Nanobody mutations against a spore coat protein from Heliophilum fasciatum

The target is a protein from Heliophilum fasciatum annotated as spore coat protein F or similar, and the sequence may be a single domain of it. The site is a mainly helical surface with both hydrophobic and polar side chains.

Target sequence: MMLTLAPHETLELHELLRSEVLTAKKLKATIPMIQDPDLKTATTNCLNARMRKINDIQQFCQSTGMLQ

Starting nanobody (VHH): EVQLVESGGGLVQPGGSLRLSCAASGRTSSINRLGWFRQAPGKGRELVASIMTIGDLEYYPDSVEGRFTISRDNAKRMVYLQMNSLRAEDTAVYYCAAQGRGSSGDEFNYWGQGTQVTVSS

This is the structural model for those sequences.
């Protein structure tokens, strides 16, 4: 059975993926400027969680052929 | 089918630097992540750097953070690992790896043959 998405679901997944990538880039740029070690650790953990989410979304999109 | 070929391994003194290269060929357009793993004798294979092809987002474990840098040249289909401030414990066979079509979860499913890096005085 082939996975299929409605057109609006495809657009929303594209927008989600783009938004998550932009957020991850902002976090990466911010982390070296953080001096409070507890905040730096928390922000780094947030970045790592977002990168895992991006990978999951990208793998889903490839399984449906959306990014090809 | 993705083929990966590493180069640049060798013998280096502690505190020295090496740059590893990985040439990718085949169906490279479906690659989601590229990475470098290492395996020391008697140990498991460990990830030392990865890069997501969307956004070029890098990841490093604490053991190499600040010392190793992954990069890629998409036009040349090359992936690099710049290793600085090398230590004896970095001695290992280094593998280039890719996650692409046919992978499951967060697994890398294409692997190179490995290149030996030895850090010794």
């Amino acid at each position: 059975m082939m996975l299929t998405l409605a057109p609006h679901e495809t657009l929303e997944l594209h927008e989600l993926l783009r938004s998550e990538v932009l957020t991850a880039k902002k976090l990466k740029a911010t982390i070296p400027m953080i001096q409070d070690p507890d905040l730096k650790t928390a922000t780094t953990n947030c970045l790592n969680a977002r990168m895992r989410k991006i990978n999951d979304i990208q793998q889903f999109c490839q399984s449906t052929g959306m990014l090809q | 089918e993705v083929q990966l070929v590493e180069s640049g391994g060798g013998l280096v003194q502690p505190g020295g630097s090496l740059r590893l290269s990985c040439a990718a060929s085949g169906r490279t357009s479906s690659i989601n992540r590229l990475g470098w793993f290492r395996q020391a004798p008697g140990k498991g294979r460990e990830l030392v750097a990865s890069i997501m092809t969307i956004g070029d987002l890098e990841y490093y474990p604490d053991s190499v953070e600040g010392r190793f840098t992954i990069s890629r040249d998409n036009a040349k289909r090359m992936v690099y690992l710049q290793m600085n401030s090398l230590r004896a414990e970095d001695t290992a066979v280094y593998y280039c790896a890719a996650q692409g079509r046919g992978s499951s979860g967060d697994e890398f499913n294409y692997w190179g043959q490995g290149t030996q890096v030895t850090v010794s005085s």

Residues are numbered sequentially along each chain, not by an antibody scheme. Structures and outcomes alike are computed rather than measured, with each change judged by its predicted interface. The starting design has no reliable modelled placement on the target.

The first trial combines p.Met52Leu and p.Leu57Val in CDR2, and comes out ahead of the start in the prediction. The nanobody now settles into a defined position, with its Leu52 against target Met51 and Ile54, and its Val57 against target Ala24, Lys25 and Lys28. Compact hydrophobic side chains plausibly suit this patch, including the lysines' hydrocarbon stems, though neither mutation can be credited alone. Both enter the running best.

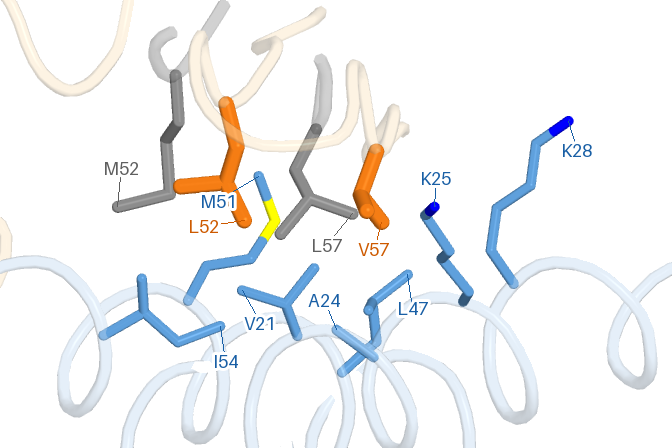
Close-up of p.Met52Leu and p.Leu57Val with target Ala24, Lys25, Lys28, Met51 and Ile54; old side chains are gray, new ones orange and target residues blue. In every panel, a dashed line is a polar contact in that particular model; the text counts only contacts that most of the models share.

With p.Ile54Val, also in CDR2, the design falls far behind in the prediction. Binder Ile54 rests on target Leu17 and Val21, whereas the valine variant has no dependable placement. Valine is just one carbon smaller, suggesting that this hydrophobic contact needs isoleucine's reach.

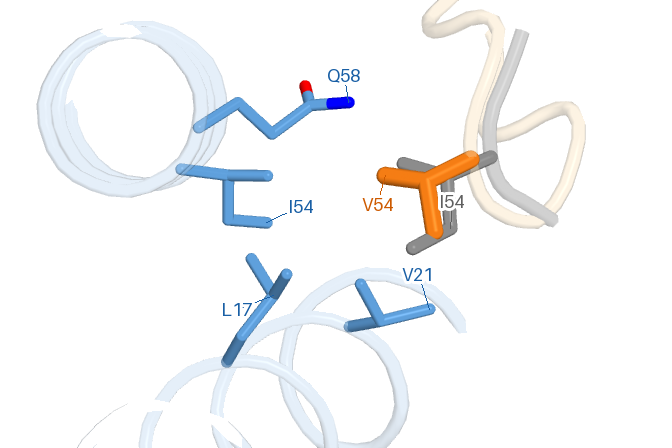
Close-up of p.Ile54Val with target Leu17 and Val21.

In CDR1, p.Asn32Val comes out far behind the running best. Binder Asn32 hydrogen-bonds to target Asn55 and Gln62 and lies against Gln58; with valine, the predicted binding mode becomes uncertain. A nonpolar side chain cannot make those bonds, which probably matters among so many amides.

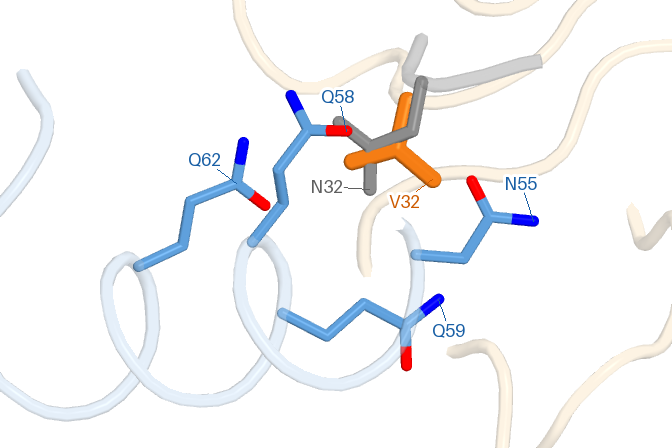
Close-up of p.Asn32Val with target Asn55, Gln58 and Gln62.

Pairing p.Asn32His with p.Val57Ile puts the design far behind, with no convincing docked arrangement. Histidine may fail to reproduce asparagine's hydrogen-bond geometry, or isoleucine may crowd the spot that valine fills beside target Ala24, Lys25 and Lys28. The trial cannot separate the two.

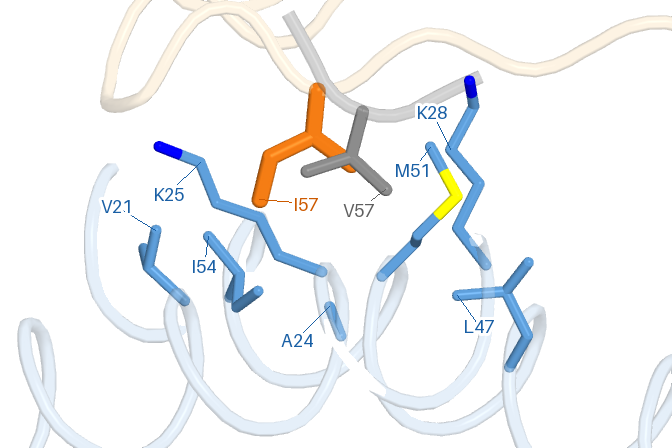
Close-up of p.Val57Ile with target Ala24, Lys25 and Lys28.

The CDR2 mutation p.Gly55Tyr comes out far behind in the prediction. Binder Gly55 only grazes target Val21 and Lys25, and the tyrosine variant cannot be placed with confidence. The ring may lack room, or the loop may need glycine's backbone freedom.

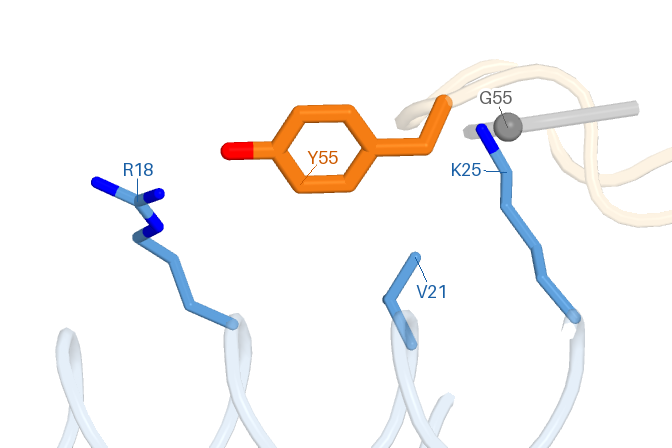
Close-up of p.Gly55Tyr with target Val21 and Lys25.

In CDR3, p.Gly102Ser leaves the design far behind. Binder Gly102 hydrogen-bonds through its backbone to target Gln59, while the serine variant has no settled position. Serine has the same backbone groups, so the likelier difficulty is a loop shape that tolerates a side chain poorly.

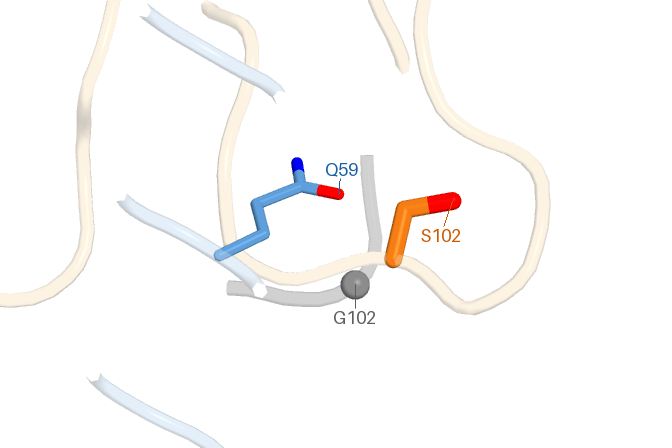
Close-up of p.Gly102Ser with target Gln59.

Shortening a CDR3 side chain with p.Gln99Asn brings the design out ahead in the prediction. Glutamine only leans on target Asn55; asparagine also hydrogen-bonds to it, perhaps because the shorter amide is better positioned. Binder Ser30 gains a backbone bond to target Gln62, and binder Glu107 a salt bridge to target Arg52. Lost are the bonds from binder Asn32 to target Asn55 and binder Gly102 to target Gln59, along with binder Glu58's packing on target Lys28. Asn99 is carried forward.

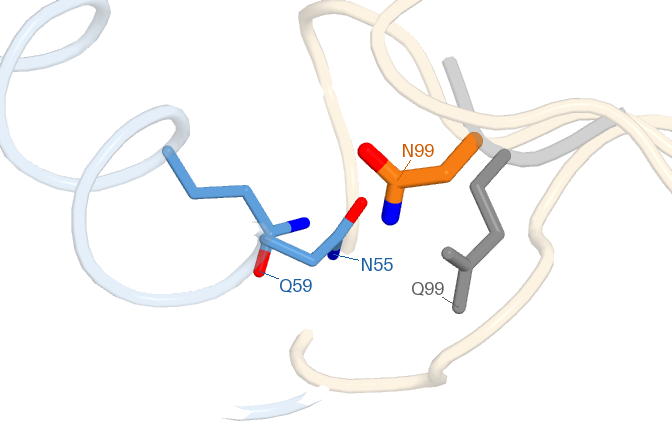
Close-up of p.Gln99Asn with target Asn55 and Gln59.

Together, p.Ile54Leu and p.Val57Glu come out far behind, leaving the nanobody without a reliable placement. Leucine changes the shape that meets target Leu17 and Val21, and glutamate puts a charge where valine touches target Ala24 and Lys25. Either could be responsible; the nearby lysines are evidently not enough to rescue the pair.

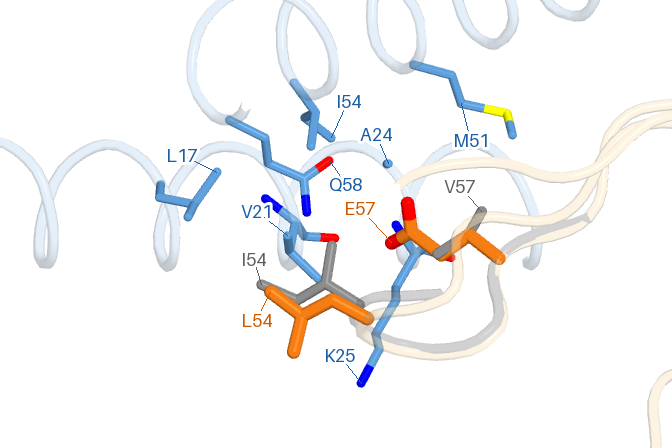
Close-up of p.Ile54Leu and p.Val57Glu, laid onto the earlier design's pose, with target Leu17, Val21, Ala24 and Lys25.

The prediction puts p.Ser50Thr, in CDR2, behind the running best. Both residues merely brush target Met51, but contacts shift elsewhere. Binder Ile54, Val57 and Asp106 gain packing, while binder Tyr59, Asp62 and Asn99 lose theirs on target Leu47, Thr41 and Asn55, respectively. The added methyl may nudge the interface out of its preferred fit.

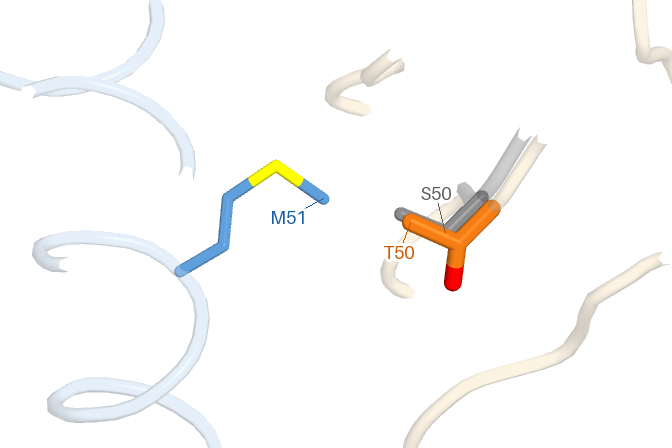
Close-up of p.Ser50Thr with target Met51.

With p.Leu52Pro, the design comes out far behind. Leucine covers target Met51 and Ile54, but the proline variant finds no dependable binding mode. Proline has less reach and constrains the backbone, so it may disturb both the contact and CDR2 itself.

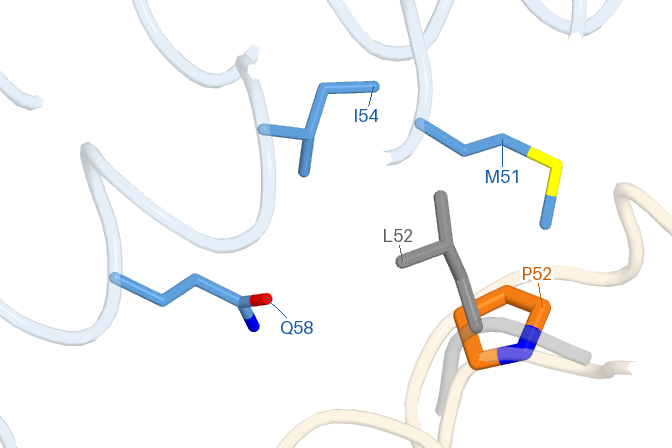
Close-up of p.Leu52Pro, laid onto the earlier design's pose, with target Met51 and Ile54.

The CDR1 mutation p.Leu34Tyr comes out ahead in the prediction. Neither residue touches the target consistently, so the effect is presumably indirect, perhaps through loop support. Binder Arg33 switches its hydrogen bond from target Asn48 to Asn55, the backbones of binder Gly102 and Ser103 bond to target Gln59, and binder Glu107 loses contact with target Arg52. Tyr34 joins the running best.

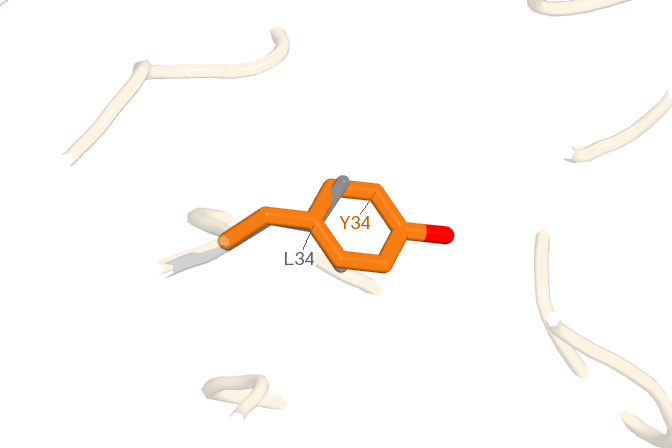
Close-up of p.Leu34Tyr, with no target residue close enough to be drawn.

Trimming CDR2 with p.Ile51Val sets the design behind. Either side chain makes only glancing contact with target Met51, yet CDR3 loses backbone hydrogen bonds from Gly102 and Ser103 to target Gln59, and from Gly105 to target Asp56. Isoleucine may supply internal packing that helps position the loops.

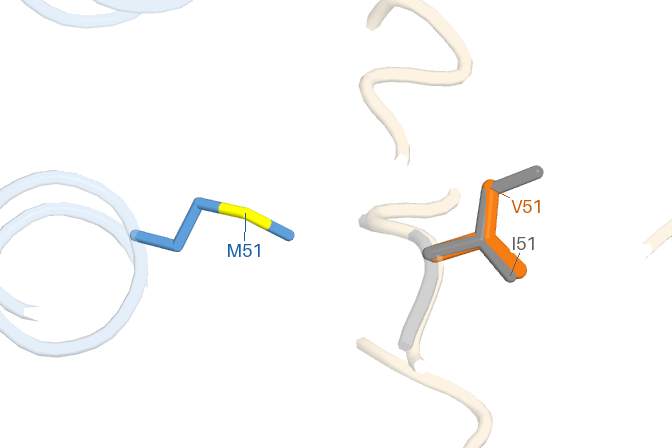
Close-up of p.Ile51Val with target Met51.

Also in CDR2, p.Thr53Leu comes out ahead in the prediction and is kept. Threonine skims target Gln58, while leucine has no persistent target contact. Binder Arg33 and Val57 gain packing on target Met51, and Val57 also on target Lys28. Meanwhile, binder Leu52 leaves target Met51, binder Ile54 leaves target Leu17, and binder Asn99 loses its bond to target Asn55. These exchanges do not clearly explain the gain.

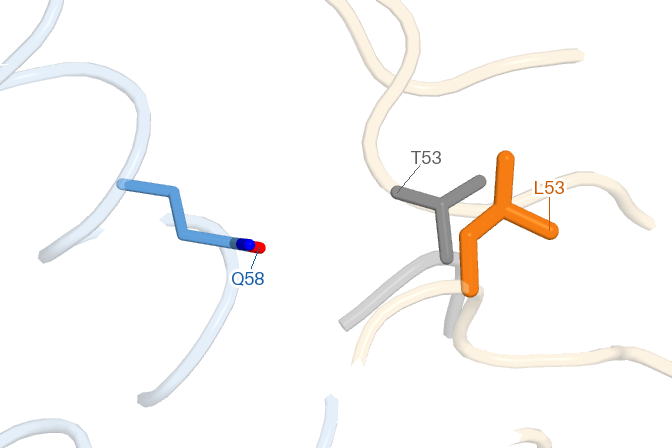
Close-up of p.Thr53Leu with target Gln58.

Combining p.Arg33Ser in CDR1 with p.Glu107Trp in CDR3 moves the design ahead in the prediction. Serine keeps arginine's hydrogen bond to target Asn55 but gives up its packing on target Met51 and Asn55. Glutamate's salt bridge to target Arg52, present again in the running best, gives way to a tryptophan that lies across target Asn48, Met51, Arg52 and Asn55 and hydrogen-bonds to Asn55. Binder Val57 loses contact with target Met51. The small serine may make room for the broad ring, but the credit belongs to the pair, and both are carried forward.

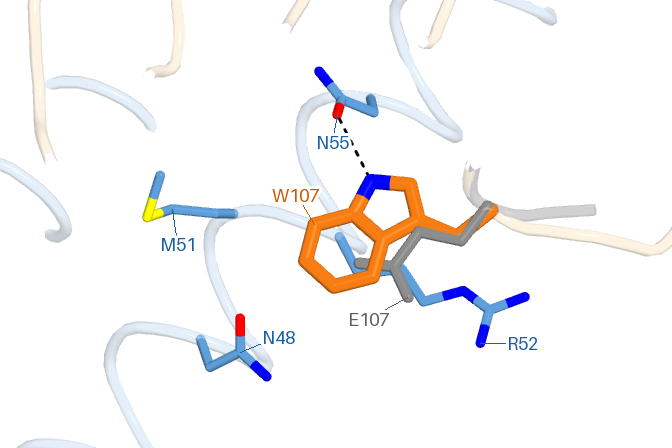
Close-up of p.Arg33Ser and p.Glu107Trp with target Asn48, Met51, Arg52 and Asn55.

The mutation p.Ser50Ile comes out far behind in the prediction. Isoleucine presses on target Met51, which serine scarcely reaches, and binder Leu52, Ile54 and Val57 gain hydrophobic contacts. However, binder Val57 leaves target Lys25 and Lys28, and binder Arg101 loses its backbone bond to target Gln62. Extra bulk here seems to shift the nanobody at the expense of contacts farther out.

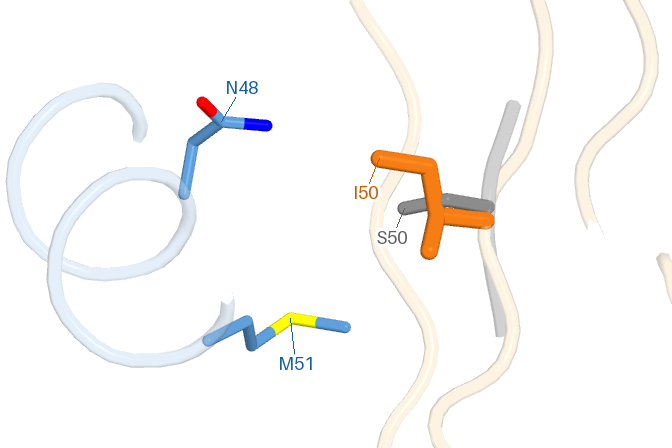
Close-up of p.Ser50Ile with target Asn48 and Met51.

At the same position, p.Ser50Asp lands behind the running best. Aspartate packs against target Met51 more closely than serine does, with no other contact changes to explain the result. A charge beside methionine may be costly, but threonine and isoleucine also fall behind, so limited room is the simplest shared inference.

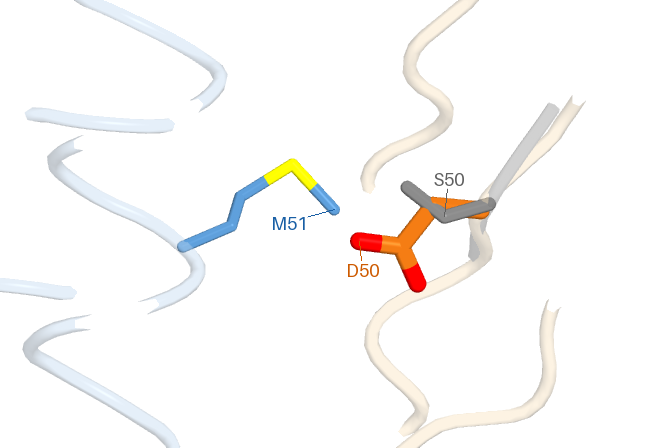
Close-up of p.Ser50Asp with target Met51.

The overall best design carries p.Arg33Ser, p.Leu34Tyr, p.Met52Leu, p.Thr53Leu, p.Leu57Val, p.Gln99Asn and p.Glu107Trp. It comes out far ahead of the start in the prediction, with a confidently modelled interface.

Final nanobody: EVQLVESGGGLVQPGGSLRLSCAASGRTSSINSYGWFRQAPGKGRELVASILLIGDVEYYPDSVEGRFTISRDNAKRMVYLQMNSLRAEDTAVYYCAANGRGSSGDWFNYWGQGTQVTVSS

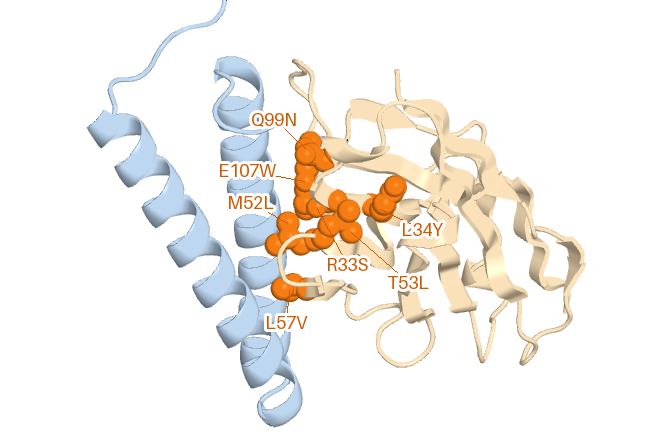
The whole final complex, with the target pale blue, the binder pale orange and side chains that differ from the start as orange spheres.

Against this target, the predictions favor closely fitted hydrophobic side chains in CDR2: binder Leu52 on target Ile54, binder Ile54 on target Val21, and binder Val57 on target Lys25 and Lys28. Beside them, binder Tyr59 covers target Thr44, Asn48 and Met51, the backbone of binder Glu58 bonds to target Lys28, and framework Asp62 bonds to target Thr41, though these three binder positions are untested.

The target's amide-rich stretch is best met by hydrogen-bonding partners. Binder Asn32 and the backbones of Ser30 and Arg101 engage target Gln62, while binder Asn99 and the Gly100 backbone engage target Gln59. Target Asn55 bonds to a small polar Ser33 and an aromatic Trp107 on the binder, a pairing favored over the original charged residues. With little or no direct contact, binder Tyr34, Ile51 and Leu53 are also preferred.

The predictions argue against enlarging binder Ser50, shortening binder Ile51 or Ile54, placing proline at binder position 52, making binder Asn32 hydrophobic, or adding the tested side chains to binder Gly55 and Gly102. Added contact with target Met51 is not in itself a gain, and the modelled interface appears to depend on fitting the hydrophobic patch and the polar stretch at once.